Client: The target is an NlpC/P60 domain-containing protein from Paenibacillaceae.

Target sequence: MKKKSFIFVALAASISFGSLNVSSISAASQSTAVQTSNLRENVINSGMKYLGTPYEFGSSRSNTQTFDCSDFVRQAYKEGTGVTIPPDSRKQGAYVKENGSHTKNWQELKPGDIMFFMSYRGNNESSYTGIDKNTARITHNGIYLGNGKILHTYSKKSGGVRIDNIPGTQWEKRFLFGGSTLN

Starting minibinder: QPMPLSEMSAAQMFQLILYIKAVERKQGKAAGAALKQEYLDNSTDPDAIKAFLSLVRIVDDADADDASN

Backbone model:
Amino acid sequence: MKKKSFIFVALAASISFGSLNVSSISAASQSTAVQTSNLRENVINSGMKYLGTPYEFGSSRSNTQTFDCSDFVRQAYKEGTGVTIPPDSRKQGAYVKENGSHTKNWQELKPGDIMFFMSYRGNNESSYTGIDKNTARITHNGIYLGNGKILHTYSKKSGGVRIDNIPGTQWEKRFLFGGSTLN
Amino acid sequence: QPMPLSEMSAAQMFQLILYIKAVERKQGKAAGAALKQEYLDNSTDPDAIKAFLSLVRIVDDADADDASN
């Protein structure tokens, strides 16, 4: 694995201003392409600003002092993309299915995708046996970071907005589908 | 020469932390610690250093919680 791949991504954000008119057109095109390709990174950057922000069930959507799960996802997408997605996790799930791409295999998700979950039923696989995940009610969501990690908030006790692992945890068992309207 | 932490977004810092952890797993704790220290030594912005170290702790806590469960 080579570090230099990340360096090339950072270099793509370079902008040359102060050149002649031809250079201005090239720099503007380069800046626009970089901004478009970084929407997923913008969502993640916007969400990570809120690490540690306290959890409040039914939190106000008019401030960022507390979050519930879908308020947090909504805020990260608003700040990262300029688009205000629906206010609760069920409506956000419908929005993604209607306007974007989605998958039932979390390993196919891309960084910045939204993950949707059913209710907690215990740590045992047997607690989830026989549940039809195609019709299960969405009760939680969060932002996939890549590499089996999620950025989300789900309880006051858990310390607010946090990072958790998916594989081998309750989150893998509860996962219904995920995706986004991002390319 | 490593990229200064002040020039990294949170997403880039997160990817760096995952890379440092991969180096730690493959080459040992001393190699991971040396790589981490190289980035800390190359940075002069105390706010960027604090943000990075806070994110390191958050990722470490997630991994520790997983191991406890």
């Amino acid at each position: 694995m080579k570090k230099k791949s990340f360096i090339f991504v950072a270099l793509a954000a370079s902008i040359s201003f102060g050149s002649l008119n031809v250079s201005s057109i090239s720099a503007a095109s380069q800046s626009t392409a970089v901004q478009t390709s970084n929407l997923r990174e913008n969502v993640i950057n916007s969400g990570m600003k809120y690490l540690g922000t306290p959890y409040e069930f039914g939190s106000s959507r008019s401030n960022t002092q507390t979050f519930d799960c879908s308020d947090f996802v909504r805020q990260a997408y608003k700040e990262g993309t300029g688009v205000t997605i629906p206010p609760d996790s069920r409506k956000q799930g419908a929005y993604v299915k209607e306007n974007g791409s989605h998958t039932k295999n979390w390993q196919e998700l891309k960084p910045g995708d939204i993950m949707f979950f059913m209710s907690y039923r215990g740590n045992n696989e047997s607690s989830y046996t026989g549940i039809d995940k195609n019709t299960a009610r969405i009760t939680h969501n969060g932002i996939y970071l890549g590499n089996g990690k999620i950025l989300h908030t789900y309880s006051k006790k858990s310390g607010g907005v946090r990072i958790d692992n998916i594989p081998g945890t309750q989150w893998e068992k509860r996962f219904l589908f995920g995706g986004s309207t991002l390319n | 020469q490593p990229m200064p932490l002040s020039e990294m977004s949170a997403a880039q810092m997160f990817q760096l932390i995952l890379y440092i952890k991969a180096v730690e797993r493959k080459q040992g704790k001393a190699a991971g610690a040396a790589l981490k220290q190289e980035y800390l030594d190359n940075s002069t912005d105390p706010d960027a250093i604090k943000a990075f170290l806070s994110l390191v702790r958050i990722v470490d806590d997630a991994d520790a919680d997983d191991a406890s469960n």

Consultant: Every structure and binding effect here is computed, and none is measured.

Client: With the starting binder as the template, what does p.Leu55Val do?

Consultant: Predicted affinity is much lower. Binder Leu55, in helix 3, only grazes target Leu51 and Ile163, yet the mutant has no reliable docking position. Such light contacts hardly explain the loss; the shorter, beta-branched valine may weaken the helix or its packing.

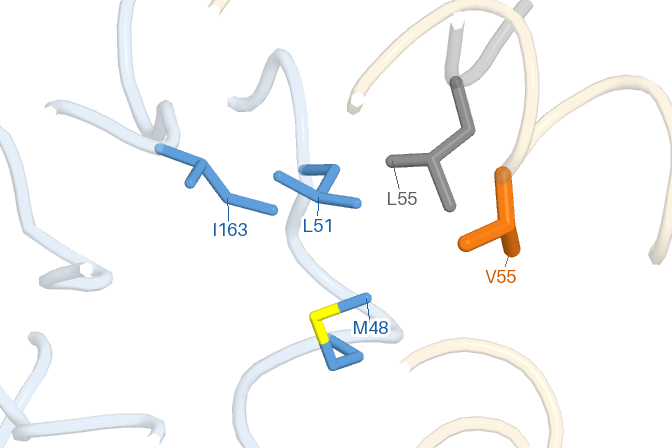
The site of p.Leu55Val, with the old side chain gray, the new one orange, and target Met48, Leu51 and Ile163 blue. Here and below, any dashes link polar atoms that lie close in one sampled model; the discussion ignores those that don't recur across predictions.

Client: What about p.Gln12Phe, in helix 1?

Consultant: Predicted binding is essentially unchanged, so the template stays. Binder Gln12 brushes target Glu41, while phenylalanine finds no lasting partner as the binder repositions. The original contact appears dispensable.

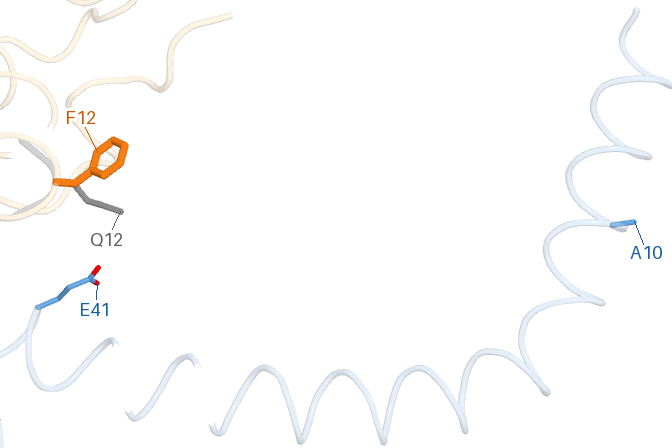
Replacement p.Gln12Phe, with target Ala10 and Glu41.

Client: And p.Gln15Glu, in the same helix?

Consultant: It is predicted to be tolerated, without a gain. The binder moves, and its faint contacts from position 15 to target Leu145 and Asn147 disappear. The added carboxylate has no consistent partner.

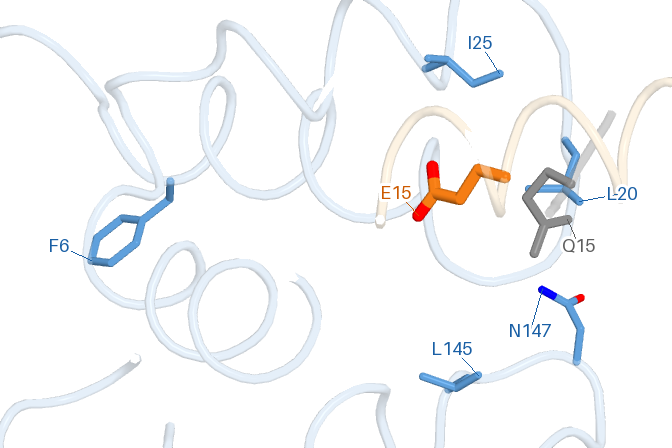
Replacement p.Gln15Glu, with target residues including Leu145 and Asn147.

Client: How do p.Gln12Lys, p.Asp63Tyr and p.Asp66His fare together?

Consultant: Predicted binding is reduced. In the template's helix 3, Asp63 forms a salt bridge with target Lys149, and both Asp63 and Asp66 hydrogen-bond to target Asn165. The mutant cannot be placed with confidence. Losing those polar links is a plausible cause, but the lysine at position 12 could also contribute.

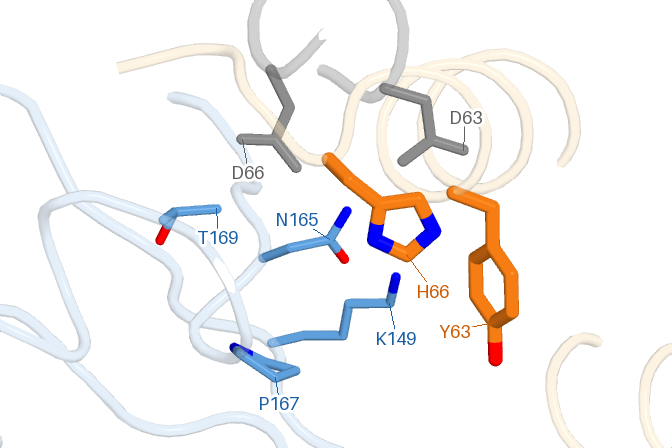
Replacements p.Asp63Tyr and p.Asp66His, with target Lys149, Asn165, Pro167 and Thr169.

Client: What happens with p.Ile58Glu?

Consultant: It is predicted to be severely damaging. Binder Ile58, in helix 3, rests against target Leu51 and Ile163, and with glutamate no convincing complex emerges. Burying a charge against these nonpolar side chains would probably strip away its water without compensation.

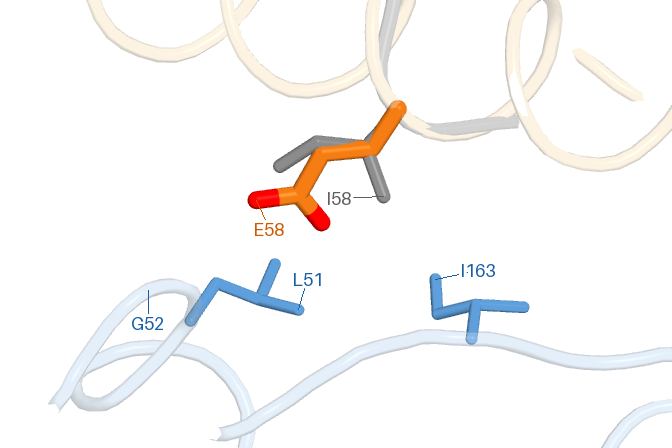
Replacement p.Ile58Glu, overlaid on the template's pose, with target Leu51, Gly52 and Ile163.

Client: What does p.Gln12Tyr give?

Consultant: Predicted affinity stays about level. The binder resettles, and tyrosine lies against target Ala13 in place of glutamine's light touch on target Glu41. Neither aromatic ring offers an advantage here, so the template keeps Gln12.

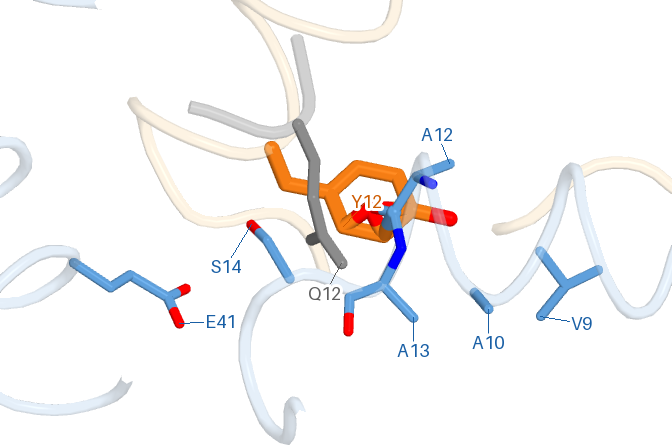
Replacement p.Gln12Tyr, with target residues including Ala13 and Glu41.

Client: And the mutant combining p.Gln12Ile, p.Phe14Tyr and p.Ala62Ile?

Consultant: Predicted binding is sharply reduced. Binder Phe14, in helix 1, nestles among target Met48, Leu145, Lys149 and Ile163, while binder Ala62, in helix 3, skims target Ile163, Asp164 and Asn165. The mutant lacks a dependable pose. A buried tyrosine hydroxyl or crowding at position 62 could be responsible, but the three effects cannot be separated.

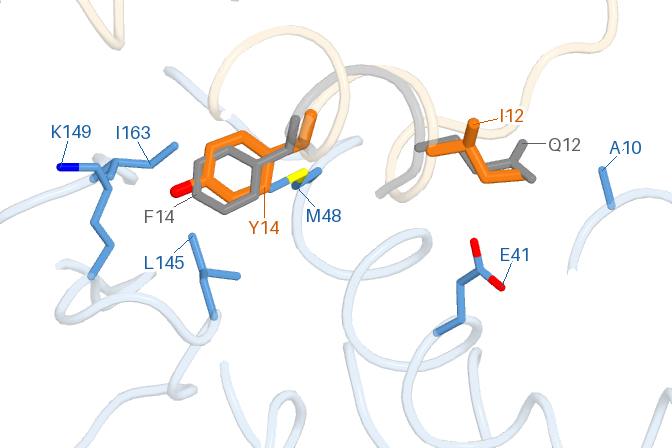
Replacements p.Phe14Tyr and p.Gln12Ile, overlaid on the template's pose, with target residues including Glu41, Met48, Leu145 and Ile163.

Client: How does p.Val59Trp compare?

Consultant: It is predicted to impair binding greatly. Binder Val59, in helix 3, lightly meets target Lys149 and Ile163; with tryptophan, the binder's placement becomes uncertain. The large ring probably does not fit, since a light contact need not mean spare room.

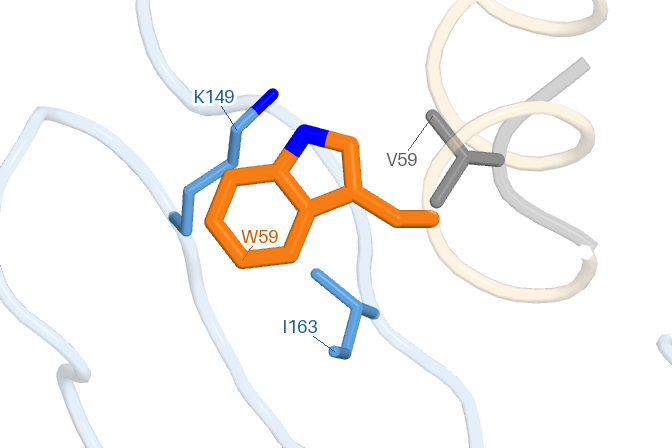
Replacement p.Val59Trp, with target Lys149 and Ile163.

Client: What about p.Ser54Arg?

Consultant: Predicted affinity is much higher, and this mutant becomes the template. Binder Ser54, in helix 3, has no regular partner, whereas arginine hydrogen-bonds to the backbone of target Leu51. That bond need not be the cause, because the binder also moves and arginine generally suits a helix better than serine does.

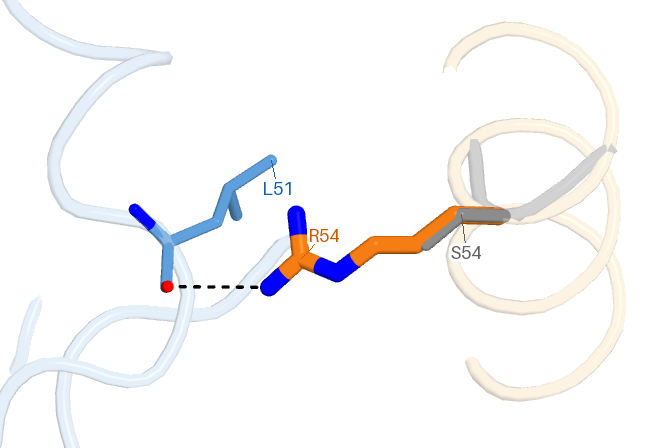
Replacement p.Ser54Arg, with the previous binder overlaid on the new pose, beside target Leu51.

Client: On that template, what does p.Ser9Asp do?

Consultant: It is predicted to impair binding, so Ser9 stays. This binder loop residue, just before helix 1, hydrogen-bonds to target Asn45. Aspartate keeps the bond in an altered pose but brings a negative charge near target Glu41, which suggests repulsion.

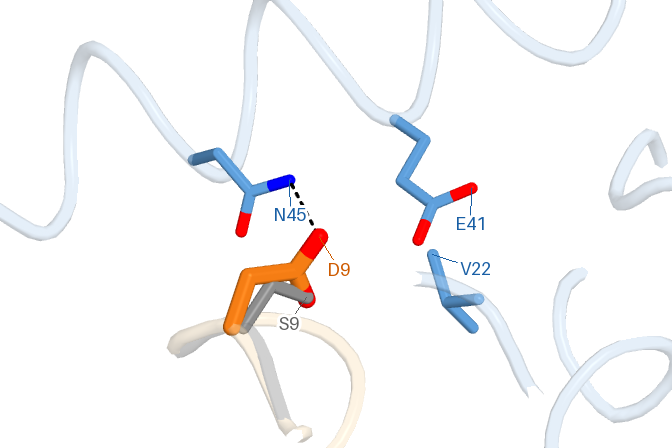
Replacement p.Ser9Asp, with the previous binder overlaid on the new pose, and target Val22, Glu41 and Asn45.

Client: And p.Gln1Phe, p.Gln15Met and p.Asp65Tyr together?

Consultant: Predicted affinity is lower. Binder Asp65, in helix 3, forms a salt bridge with target Arg162, despite lying near target Asp164; tyrosine merely leans on that arginine. Binder position 15 trades its current contact with target Phe17 for a glancing one with target Asn147, and position 1 stays unengaged. As the binder moves, its Leu18 also parts from target Lys149. The lost salt bridge is a likely contributor, though no mutant isolates it.

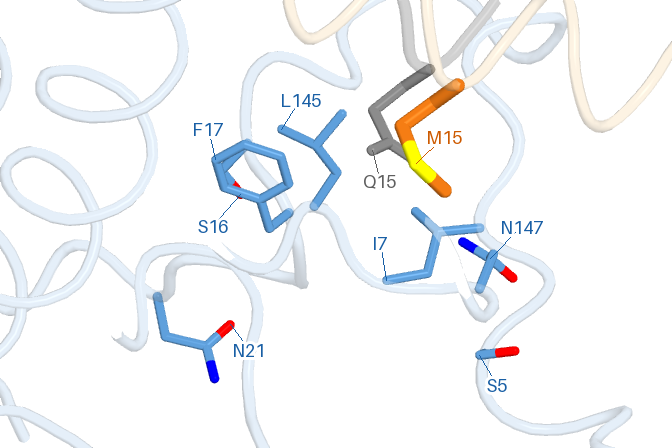
Replacement p.Gln15Met, with target residues including Phe17, Leu145 and Asn147.

Client: What is the effect of p.Ala11Phe?

Consultant: Predicted binding is greatly improved, making this the new template. Binder Ala11, in helix 1, touches target Ile44 and bonds through its backbone to target Asn45. Phenylalanine keeps both interactions in an adjusted pose and also reaches target Glu41 and Pro111. The ring seems to cover surface that a methyl group leaves bare.

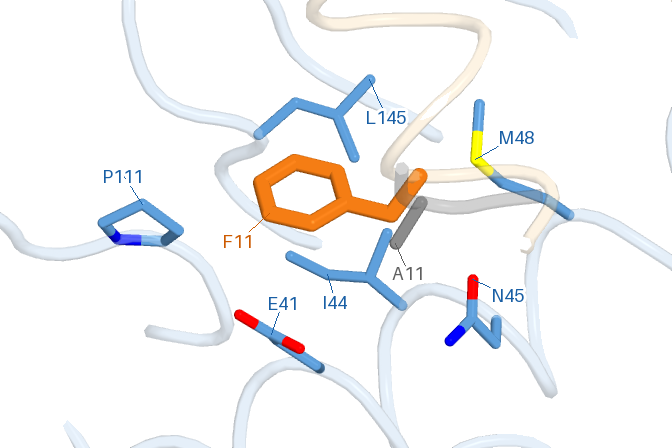
Replacement p.Ala11Phe, with target residues including Glu41, Ile44, Asn45 and Pro111.

Client: How about p.Tyr19Arg?

Consultant: Predicted binding is about the same, and the template stands. Binder Tyr19, in helix 1, lies against target Ile7, while arginine holds no steady partner after the binder shifts. That contact apparently adds little.

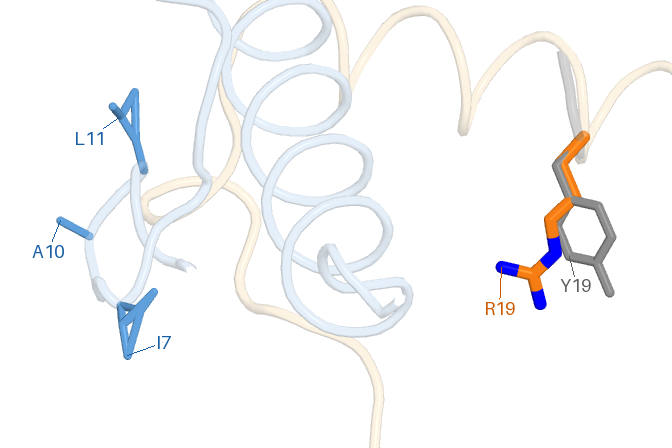
Replacement p.Tyr19Arg, with target Ile7, Ala10 and Leu11.

Client: What comes of p.Leu18Glu, p.Asp61Lys and p.Asp66Ala?

Consultant: The set is predicted to be advantageous, and all three enter the template. Binder Leu18, in helix 1, contacts target Asn147 and Lys149; glutamate keeps the first contact and forms a salt bridge with the lysine. In helix 3, Ala66 sits against target Asn165, which Asp66 only skims in the preceding template. Lys61 replaces an unengaged aspartate and approaches target Arg162, a like charge.

Elsewhere, binder Ala62 gains a backbone hydrogen bond to target Asn165, while binder Phe14 loses touch with target Met48 and Ile163. The new salt bridge may outweigh the drawbacks, but the gain belongs to the whole set.

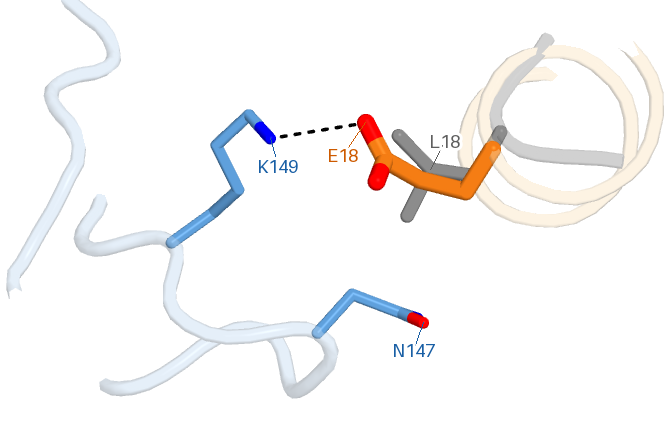
Replacement p.Leu18Glu, with target Asn147 and Lys149.

Client: What does p.Arg54Leu do?

Consultant: It is predicted to be tolerated, with no gain, so Arg54 stays. Leucine loses the bond to the backbone of target Leu51 and finds no other lasting contact as the binder resettles. The bond therefore looks dispensable in this template. Arginine and leucine both favor helices more than serine does, which could account for both results here.

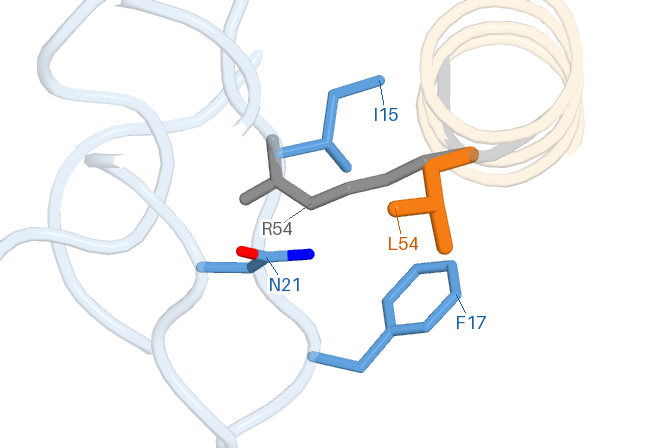
Replacement p.Arg54Leu, with the previous binder overlaid on the new pose, and target Ile15, Phe17 and Asn21.

Client: And p.Leu16Phe?

Consultant: Predicted affinity is effectively unchanged. Although the binder moves, neither side chain at this helix 1 position consistently meets the target, and Leu16 stays.

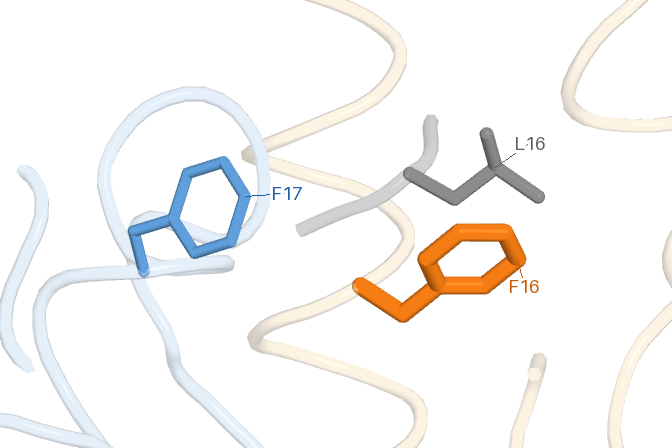
Replacement p.Leu16Phe, with target Phe17.

Client: Which design ranks highest overall?

Consultant: The one carrying p.Ala11Phe, p.Leu18Glu, p.Ser54Arg, p.Asp61Lys and p.Asp66Ala. Its predicted affinity is much higher than the starting binder's, and its interface is modelled with confidence.

Its sequence: QPMPLSEMSAFQMFQLIEYIKAVERKQGKAAGAALKQEYLDNSTDPDAIKAFLRLVRIVDKADADAASN

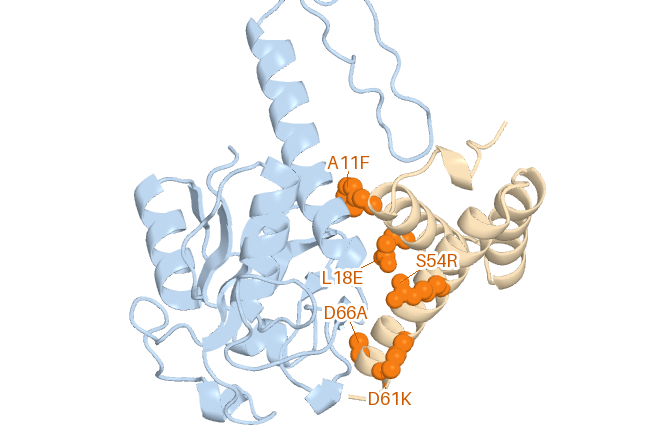
The whole final complex, with the target pale blue, the binder pale orange, and side chains that differ from the start as orange spheres.

Client: So what does this target want from a binder?

Consultant: Around helix 1, the predictions favor a neutral hydrogen-bonding residue at binder position 9 for target Asn45, and phenylalanine at 11 over target Ile44 and Pro111. Binder Phe14 against target Leu145 and Glu18 beside target Lys149 complete that side, though their support comes only from combined replacements.

In helix 3, they favor a helix-friendly residue at 54, leucine at 55 by target Met48, a hydrophobic side chain at 58 against target Leu51 and Ile163, and a compact one at 59. Less certainly, they favor small residues at 62 and 66 near target Asn165, and acids at 63 and 65 to pair with target Lys149 and Arg162.

Binder positions 12, 15, 16 and 19 accept their single replacements without predicted benefit. The predictions argue against negative charge at 9 or 58, valine at 55 and a bulky ring at 59.